# Tuning a minibinder against a benzoate catabolism regulator

The target, an anaerobic benzoate catabolism transcriptional regulator (possibly one domain of it): MLNNKYRQIGAKIKYYRQLKDIDQTKLANMVGISPQYLSKIECGKQMPSIQVLLLIAEKLSIDAAYLISDRNV

The starting 73-residue minibinder: MEDEEEYQRRLEALKKSPAVQRMFRKRWGYIEEYAKKRGLSPKQTRAIKEEFKAQFMELLKAFVEIQLEEDED

Predicted structure:
């Protein structure tokens, strides 16, 4: 079952990626995943594994906690 | 609560995950290289490492909470 957390995580990933002016395909290549998989993550259709989440945060130069924390909600 | 027991179990398992440990050690090594290149004192280096450890733990906690919501399906 999809939940609001998946959508929140995906939206935050998209937000920080766009803030850094990195397109979706470029980020997917930097992380080593398919653009298709990253697209599903950003749309909230799939939860990233812990490994993928950590790599996304690393490539965006942010703390991964910013992507999955709900302290602002 | 019963959720607390499952939460702690998953958190401990995540902490021991090979992927998590690899990323922790990788970031730990980056901090050491940064400190060496910038000439930071041991006290300065330890402060950065302690901040990293705290942020990393917060990340794992948030990830486990999201996993528990997924399993509620």
């Amino acid at each position: 079952m999809l939940n609001n957390k998946y959508r929140q995580i995906g939206a935050k990933i998209k937000y920080y990626r766009q803030l850094k002016d990195i397109d979706q395909t470029k980020l997917a290549n930097m992380v080593g995943i398919s653009p298709q998989y990253l697209s599903k993550i950003e749309c909230g259709k799939q939860m990233p594994s812990i490994q993928v989440l950590l790599l996304i945060a690393e490539k965006l130069s942010i703390d991964a906690a910013y992507l999955i924390s709900d302290r602002n909600v | 609560m019963e959720d607390e027991e499952e939460y702690q179990r998953r958190l401990e398992a995540l902490k021991k995950s090979p992927a998590v440990q690899r990323m922790f050690r990788k970031r730990w090594g980056y901090i050491e290289e940064y400190a060496k290149k910038r000439g930071l004192s041991p006290k300065q280096t330890r402060a950065i490492k302690e901040e990293f450890k705290a942020q990393f733990m917060e990340l794992l906690k948030a990830f486990v909470e999201i996993q528990l919501e997924e399993d509620e399906d």

The target site was mostly helical. It included nonpolar residues such as L2, M47, I50, L54, A64 and I68, the aromatic Y6, and the charged K5, E58, D63 and R71. The starting binder could not be placed on the target with confidence.

Every structure and binding outcome here came from modeling, not measurement. Each variant was compared with its parent sequence, the best design up to that point.

## 1. A to S at position 19

The predicted affinity with A to S at position 19 roughly equaled that of the parent sequence. This added a hydroxyl to binder helix 2, but neither version docked reliably enough to compare contacts. Alanine stayed.

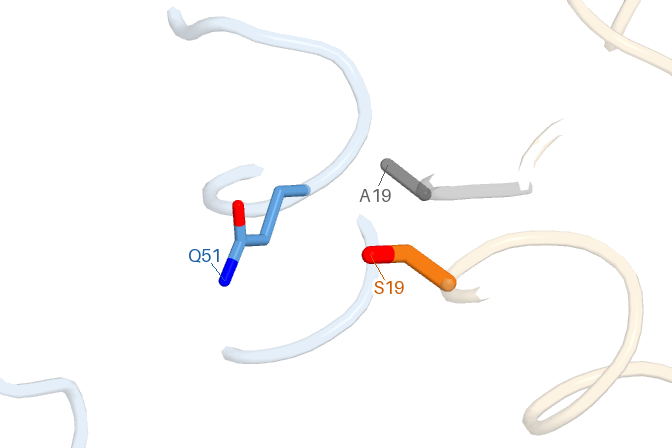
A to S at position 19 with target Q51, showing the old side chain in gray, the new in orange and the target in blue. Here and below, any dashes link polar atoms that lie close in one sampled model; the text counts only contacts that most of the models share.

## 2. Q to R at position 55, D to V at position 73

Bearing Q to R at position 55 and D to V at position 73, the binder was predicted to bind more strongly. A defined complex emerged, with R55 in helix 3 forming a salt bridge to target D63, despite the target's positive R71 nearby. The terminal V73 made no lasting contact. The bridge was a plausible cause, though neither substitution was tested alone. Both were kept.

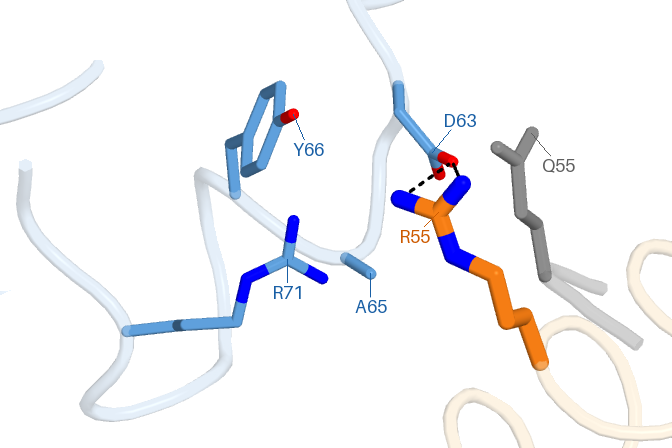
Q to R at position 55, with target D63, A65, Y66 and R71.

## 3. L to M at position 14

L to M at position 14 had little consequence for modeled complex formation. Both nonpolar side chains reached from helix 1 to target I50, apparently serving equally well. Leucine stayed.

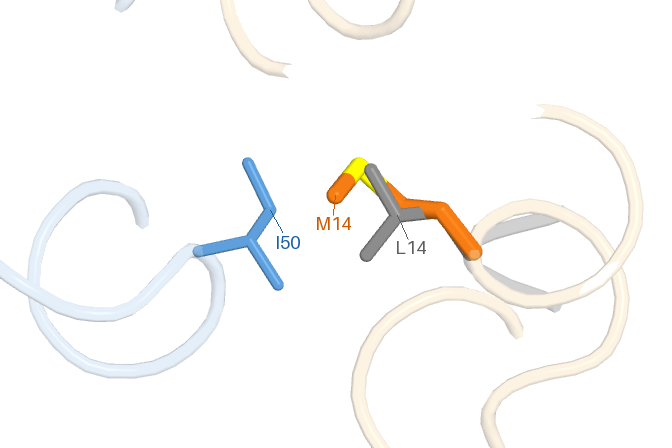
L to M at position 14, with target I50.

## 4. I to V at position 66

Relative to the parent sequence, I to V at position 66 left the predicted association about the same. This helix 3 residue still met target K5, Y6 and M47 while exchanging I68 for I9, seemingly an even trade. Isoleucine stayed.

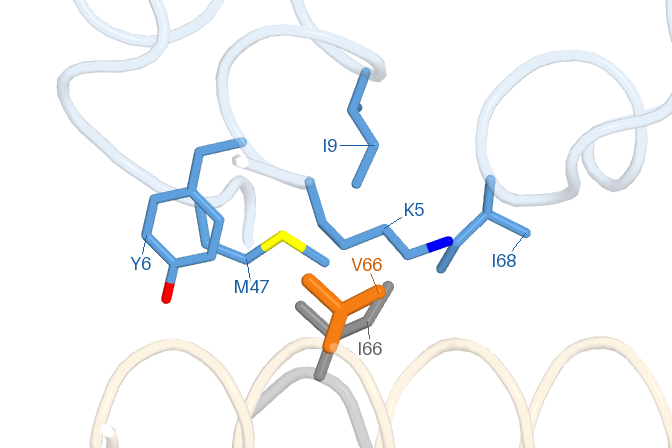
I to V at position 66, with target K5, Y6, I9, M47 and I68.

## 5. R to F at position 55, E to Q at position 69

The variant with R to F at position 55 and E to Q at position 69 was expected to bind far less avidly, and was dropped. It no longer docked convincingly. Binder E69 had only grazed target K5, so the likelier cause was phenylalanine's inability to form a salt bridge with target D63.

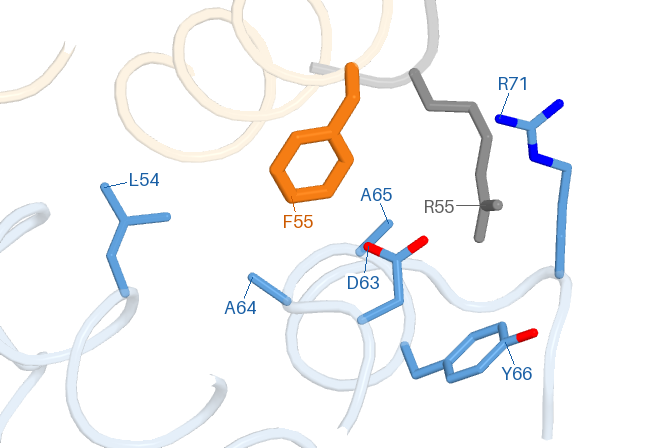
R to F at position 55, with target L54, D63, A64, A65, Y66 and R71.

## 6. V to Q at position 73

The call for V to Q at position 73 was that predicted binding rose sharply. Unlike valine, glutamine settled against target L2. Binder E69 and E70 joined it there, and E70 gained a hydrogen bond to target Y6. This apparent anchoring of the binder's tail may have outweighed the contacts that binder L60 and I66 lost with target I50 and Y6, respectively. Q73 was kept.

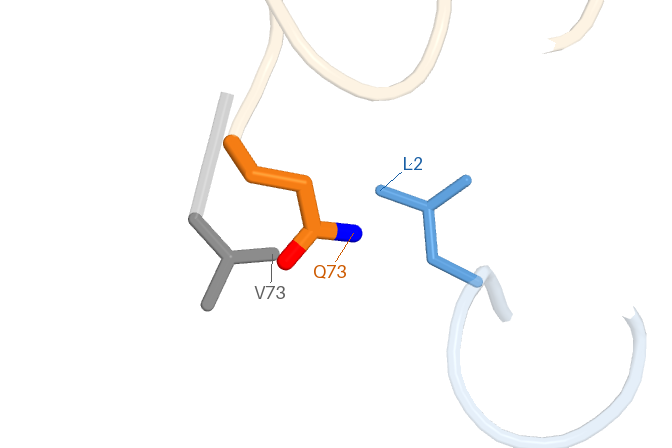
V to Q at position 73, with target L2.

## 7. E to Q at position 70

The computed affinity with E to Q at position 70 trailed that of the parent sequence. Near the end of helix 3, glutamine still touched target Y6 but lost the hydrogen bond and the contact with target L2. A neutral amide was probably a poorer partner for tyrosine than a carboxylate. Although binder I66 gained target K5, the substitution was dropped.

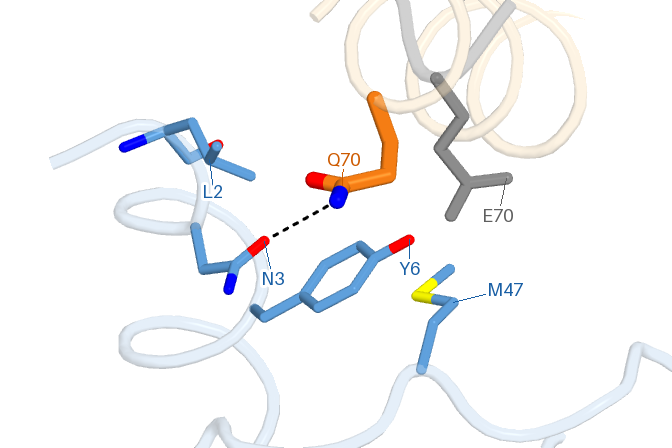
E to Q at position 70, with target L2, N3, Y6 and M47.

## 8. E to P at position 58, E to Q at position 70

Bearing E to P at position 58 and E to Q at position 70, the binder was predicted to bind far less strongly. Q70 hydrogen-bonded to target N3 instead of Y6, and binder E69 left target L2. Position 58 had no stable target contact either way. Since Q70 alone had cost less, proline probably added damage by disrupting the backbone hydrogen bonding of helix 3. Neither was kept.

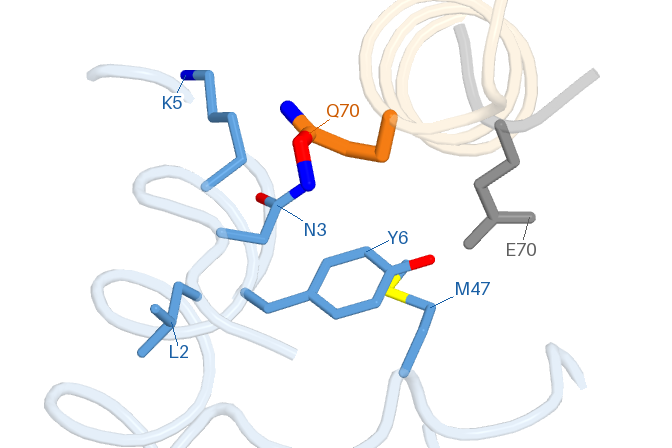
E to Q at position 70, with target L2, N3, K5, Y6 and M47.

## 9. F to H at position 63

F to H at position 63 brought a large loss in modeled complex formation. F63, in helix 3, had nestled among target M47, S49, I50, L53 and I68, whereas the variant had no dependable placement. The smaller, more polar ring presumably suited this greasy patch poorly. Phenylalanine stayed.

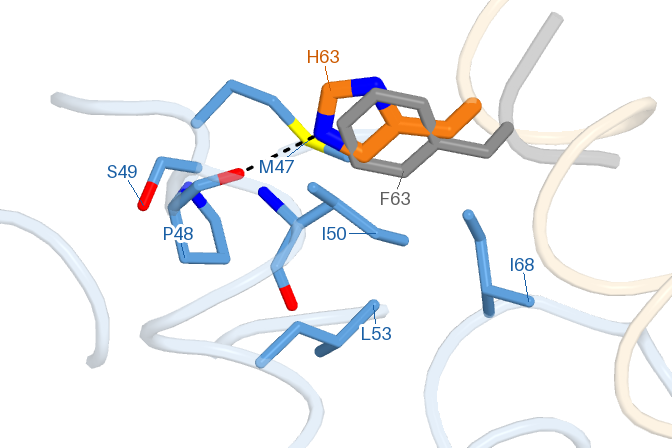
F to H at position 63, with target M47, P48, S49, I50, L53 and I68.

## 10. L to V at position 59

Relative to the parent sequence, L to V at position 59 greatly strengthened the predicted association. Valine retained target A64 and I68 and added A65. Binder R55, F56 and L60 gained contacts with target R71, L54 and I50, respectively, although binder F63 lost target L53. The shorter side chain may have let helix 3 seat more snugly. V59 was kept.

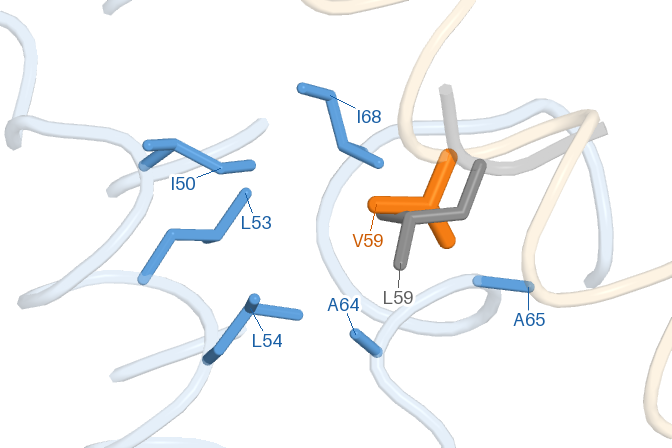
L to V at position 59, with target I50, L53, L54, A64, A65 and I68.

## 11. E to M at position 70

The variant with E to M at position 70 was expected to bind less avidly. Methionine still lay against target L2 and Y6, but the hydrogen bond vanished and binder E69 lost target L2. Nonpolar contact alone seemed insufficient, and glutamate stayed.

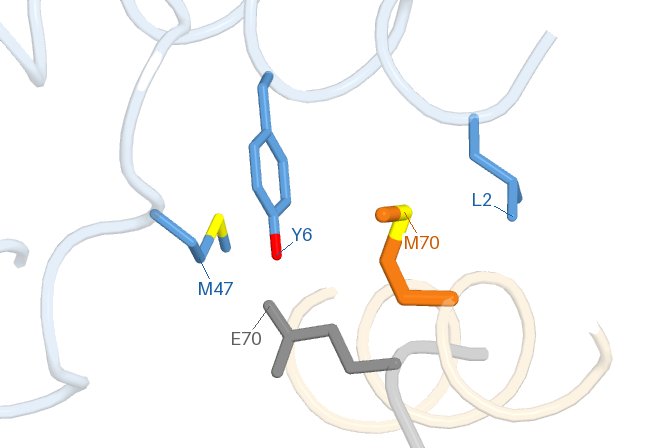
E to M at position 70, with target L2, Y6 and M47.

## 12. R to H at position 55, E to D at position 69

For R to H at position 55 with E to D at position 69, predicted binding was down. Histidine, usually neutral, replaced the salt bridge with hydrogen bonds to target D63 and R71, while D69 preserved the contact with target L2. The lost charge pair was the likelier cause, but was not isolated. Neither was kept.

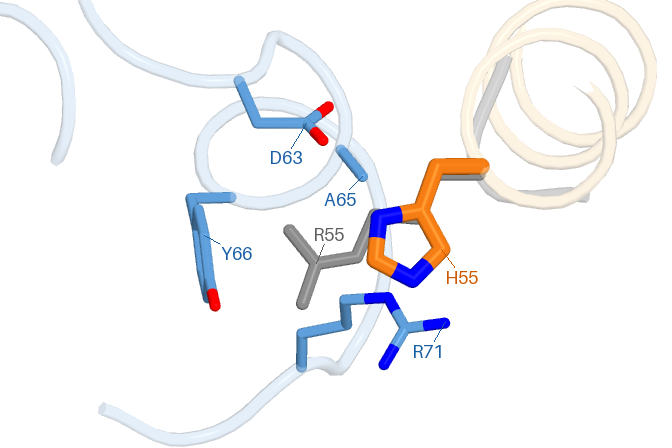
R to H at position 55, with target D63, A65, Y66 and R71.

## 13. E to Q at position 70

The predicted affinity with E to Q at position 70, now alongside V59, fell below that of the parent sequence. Glutamine again gave up target L2 and the hydrogen bond to target Y6, and was discarded.

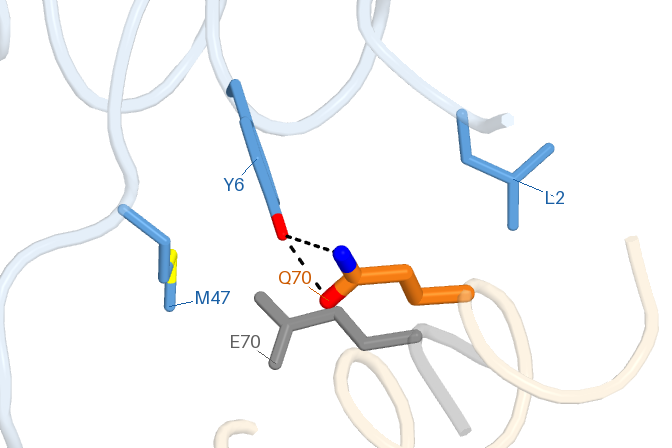
E to Q at position 70, with target L2, Y6 and M47.

## 14. E to F at position 70

Bearing E to F at position 70, the binder was modeled as binding less strongly. The ring touched target L2 and Y6, and binder I66 also reached Y6, but this apparently could not replace the hydrogen bond. Glutamate stayed.

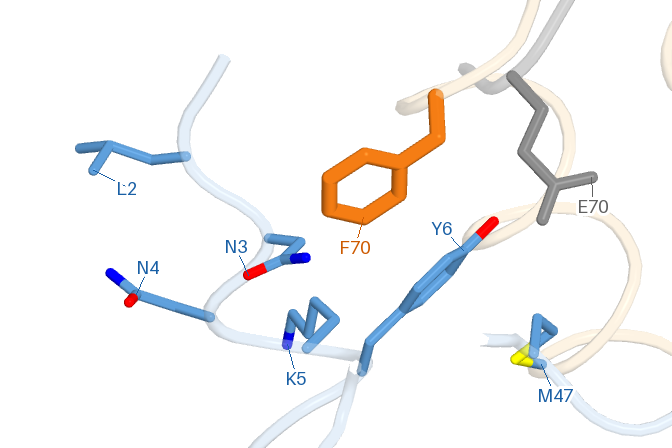
E to F at position 70, with target L2, N3, N4, K5, Y6 and M47.

## 15. A to E at position 19

A to E at position 19 made little difference to predicted complex formation. Both residues rested against target Q51, suggesting room for a longer, charged side chain. Binder E69 gained target K5 without evident benefit. Alanine stayed.

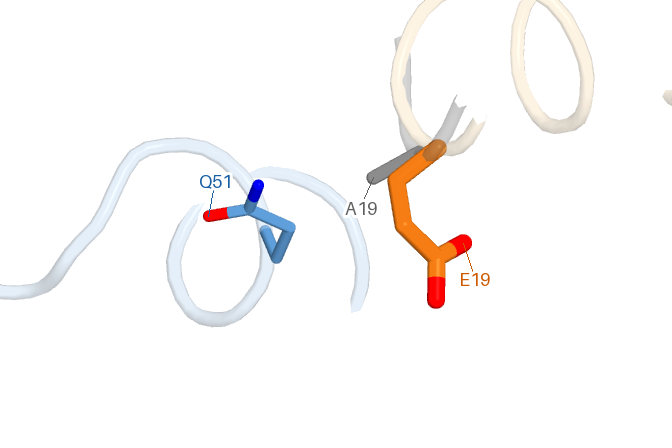
A to E at position 19, with target Q51.

## 16. M to K at position 23, R to H at position 55

Relative to the parent sequence, M to K at position 23 with R to H at position 55 weakened the computed association. In helix 2, M23 had spanned target L54, L55 and E58, but lysine reached only L54. H55 offered target D63 a hydrogen bond instead of a salt bridge, and binder F56 and L60 lost their nonpolar partners. Either the charge beside leucines or the missing bridge could have contributed. Neither substitution was kept.

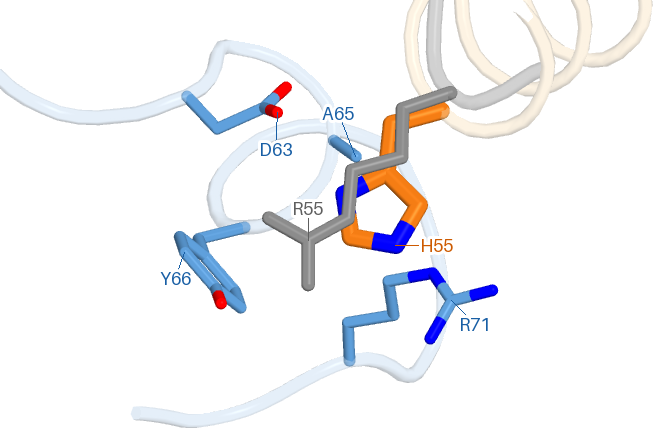
R to H at position 55, with target D63, A65, Y66 and R71.

## 17. K to W at position 26

The variant with K to W at position 26 was expected to bind less avidly. Lysine in helix 2 had formed a salt bridge with target E58. Tryptophan merely leaned on that residue, suggesting that charge mattered more than bulk. Lysine stayed.

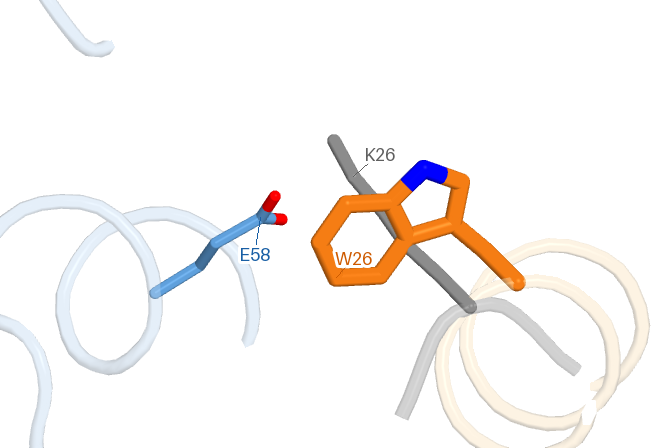
K to W at position 26, with target E58.

## What this target wants

The best design carried R55, V59 and Q73, had a confidently modeled interface, and was predicted to bind far better than the start.

Its sequence: MEDEEEYQRRLEALKKSPAVQRMFRKRWGYIEEYAKKRGLSPKQTRAIKEEFKARFMEVLKAFVEIQLEEDEQ

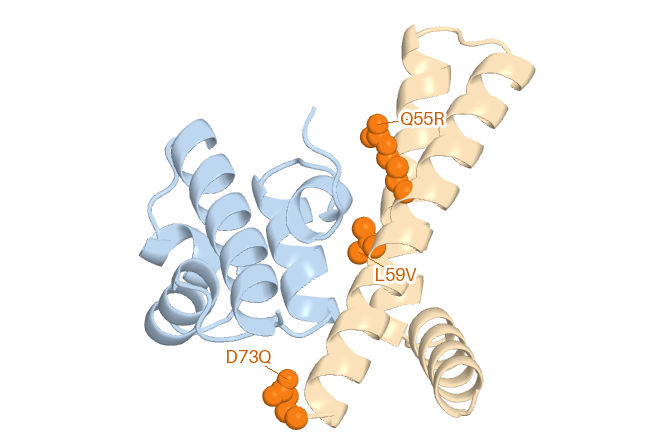
The final complex, with the target pale blue, the binder pale orange and the changed side chains as orange spheres.

The predictions favored a nonpolar core on binder helix 3, with phenylalanine at 63 against target M47, I50 and I68, and a compact valine at 59 against target A64, A65 and I68. Binder M23, F56, L60 and I66 extended that surface.

Around the core, they favored matched polar partners: lysine at 26 for target E58, probably arginine at 55 for target D63, glutamate at 70 for target Y6, and glutamine at 73 beside target L2. Binder positions 14, 19 and 66 tolerated the substitutions tried.

The predictions argued against a polar ring at 63, giving up either salt bridge or the hydrogen bond to target Y6, and, by inference, proline within helix 3.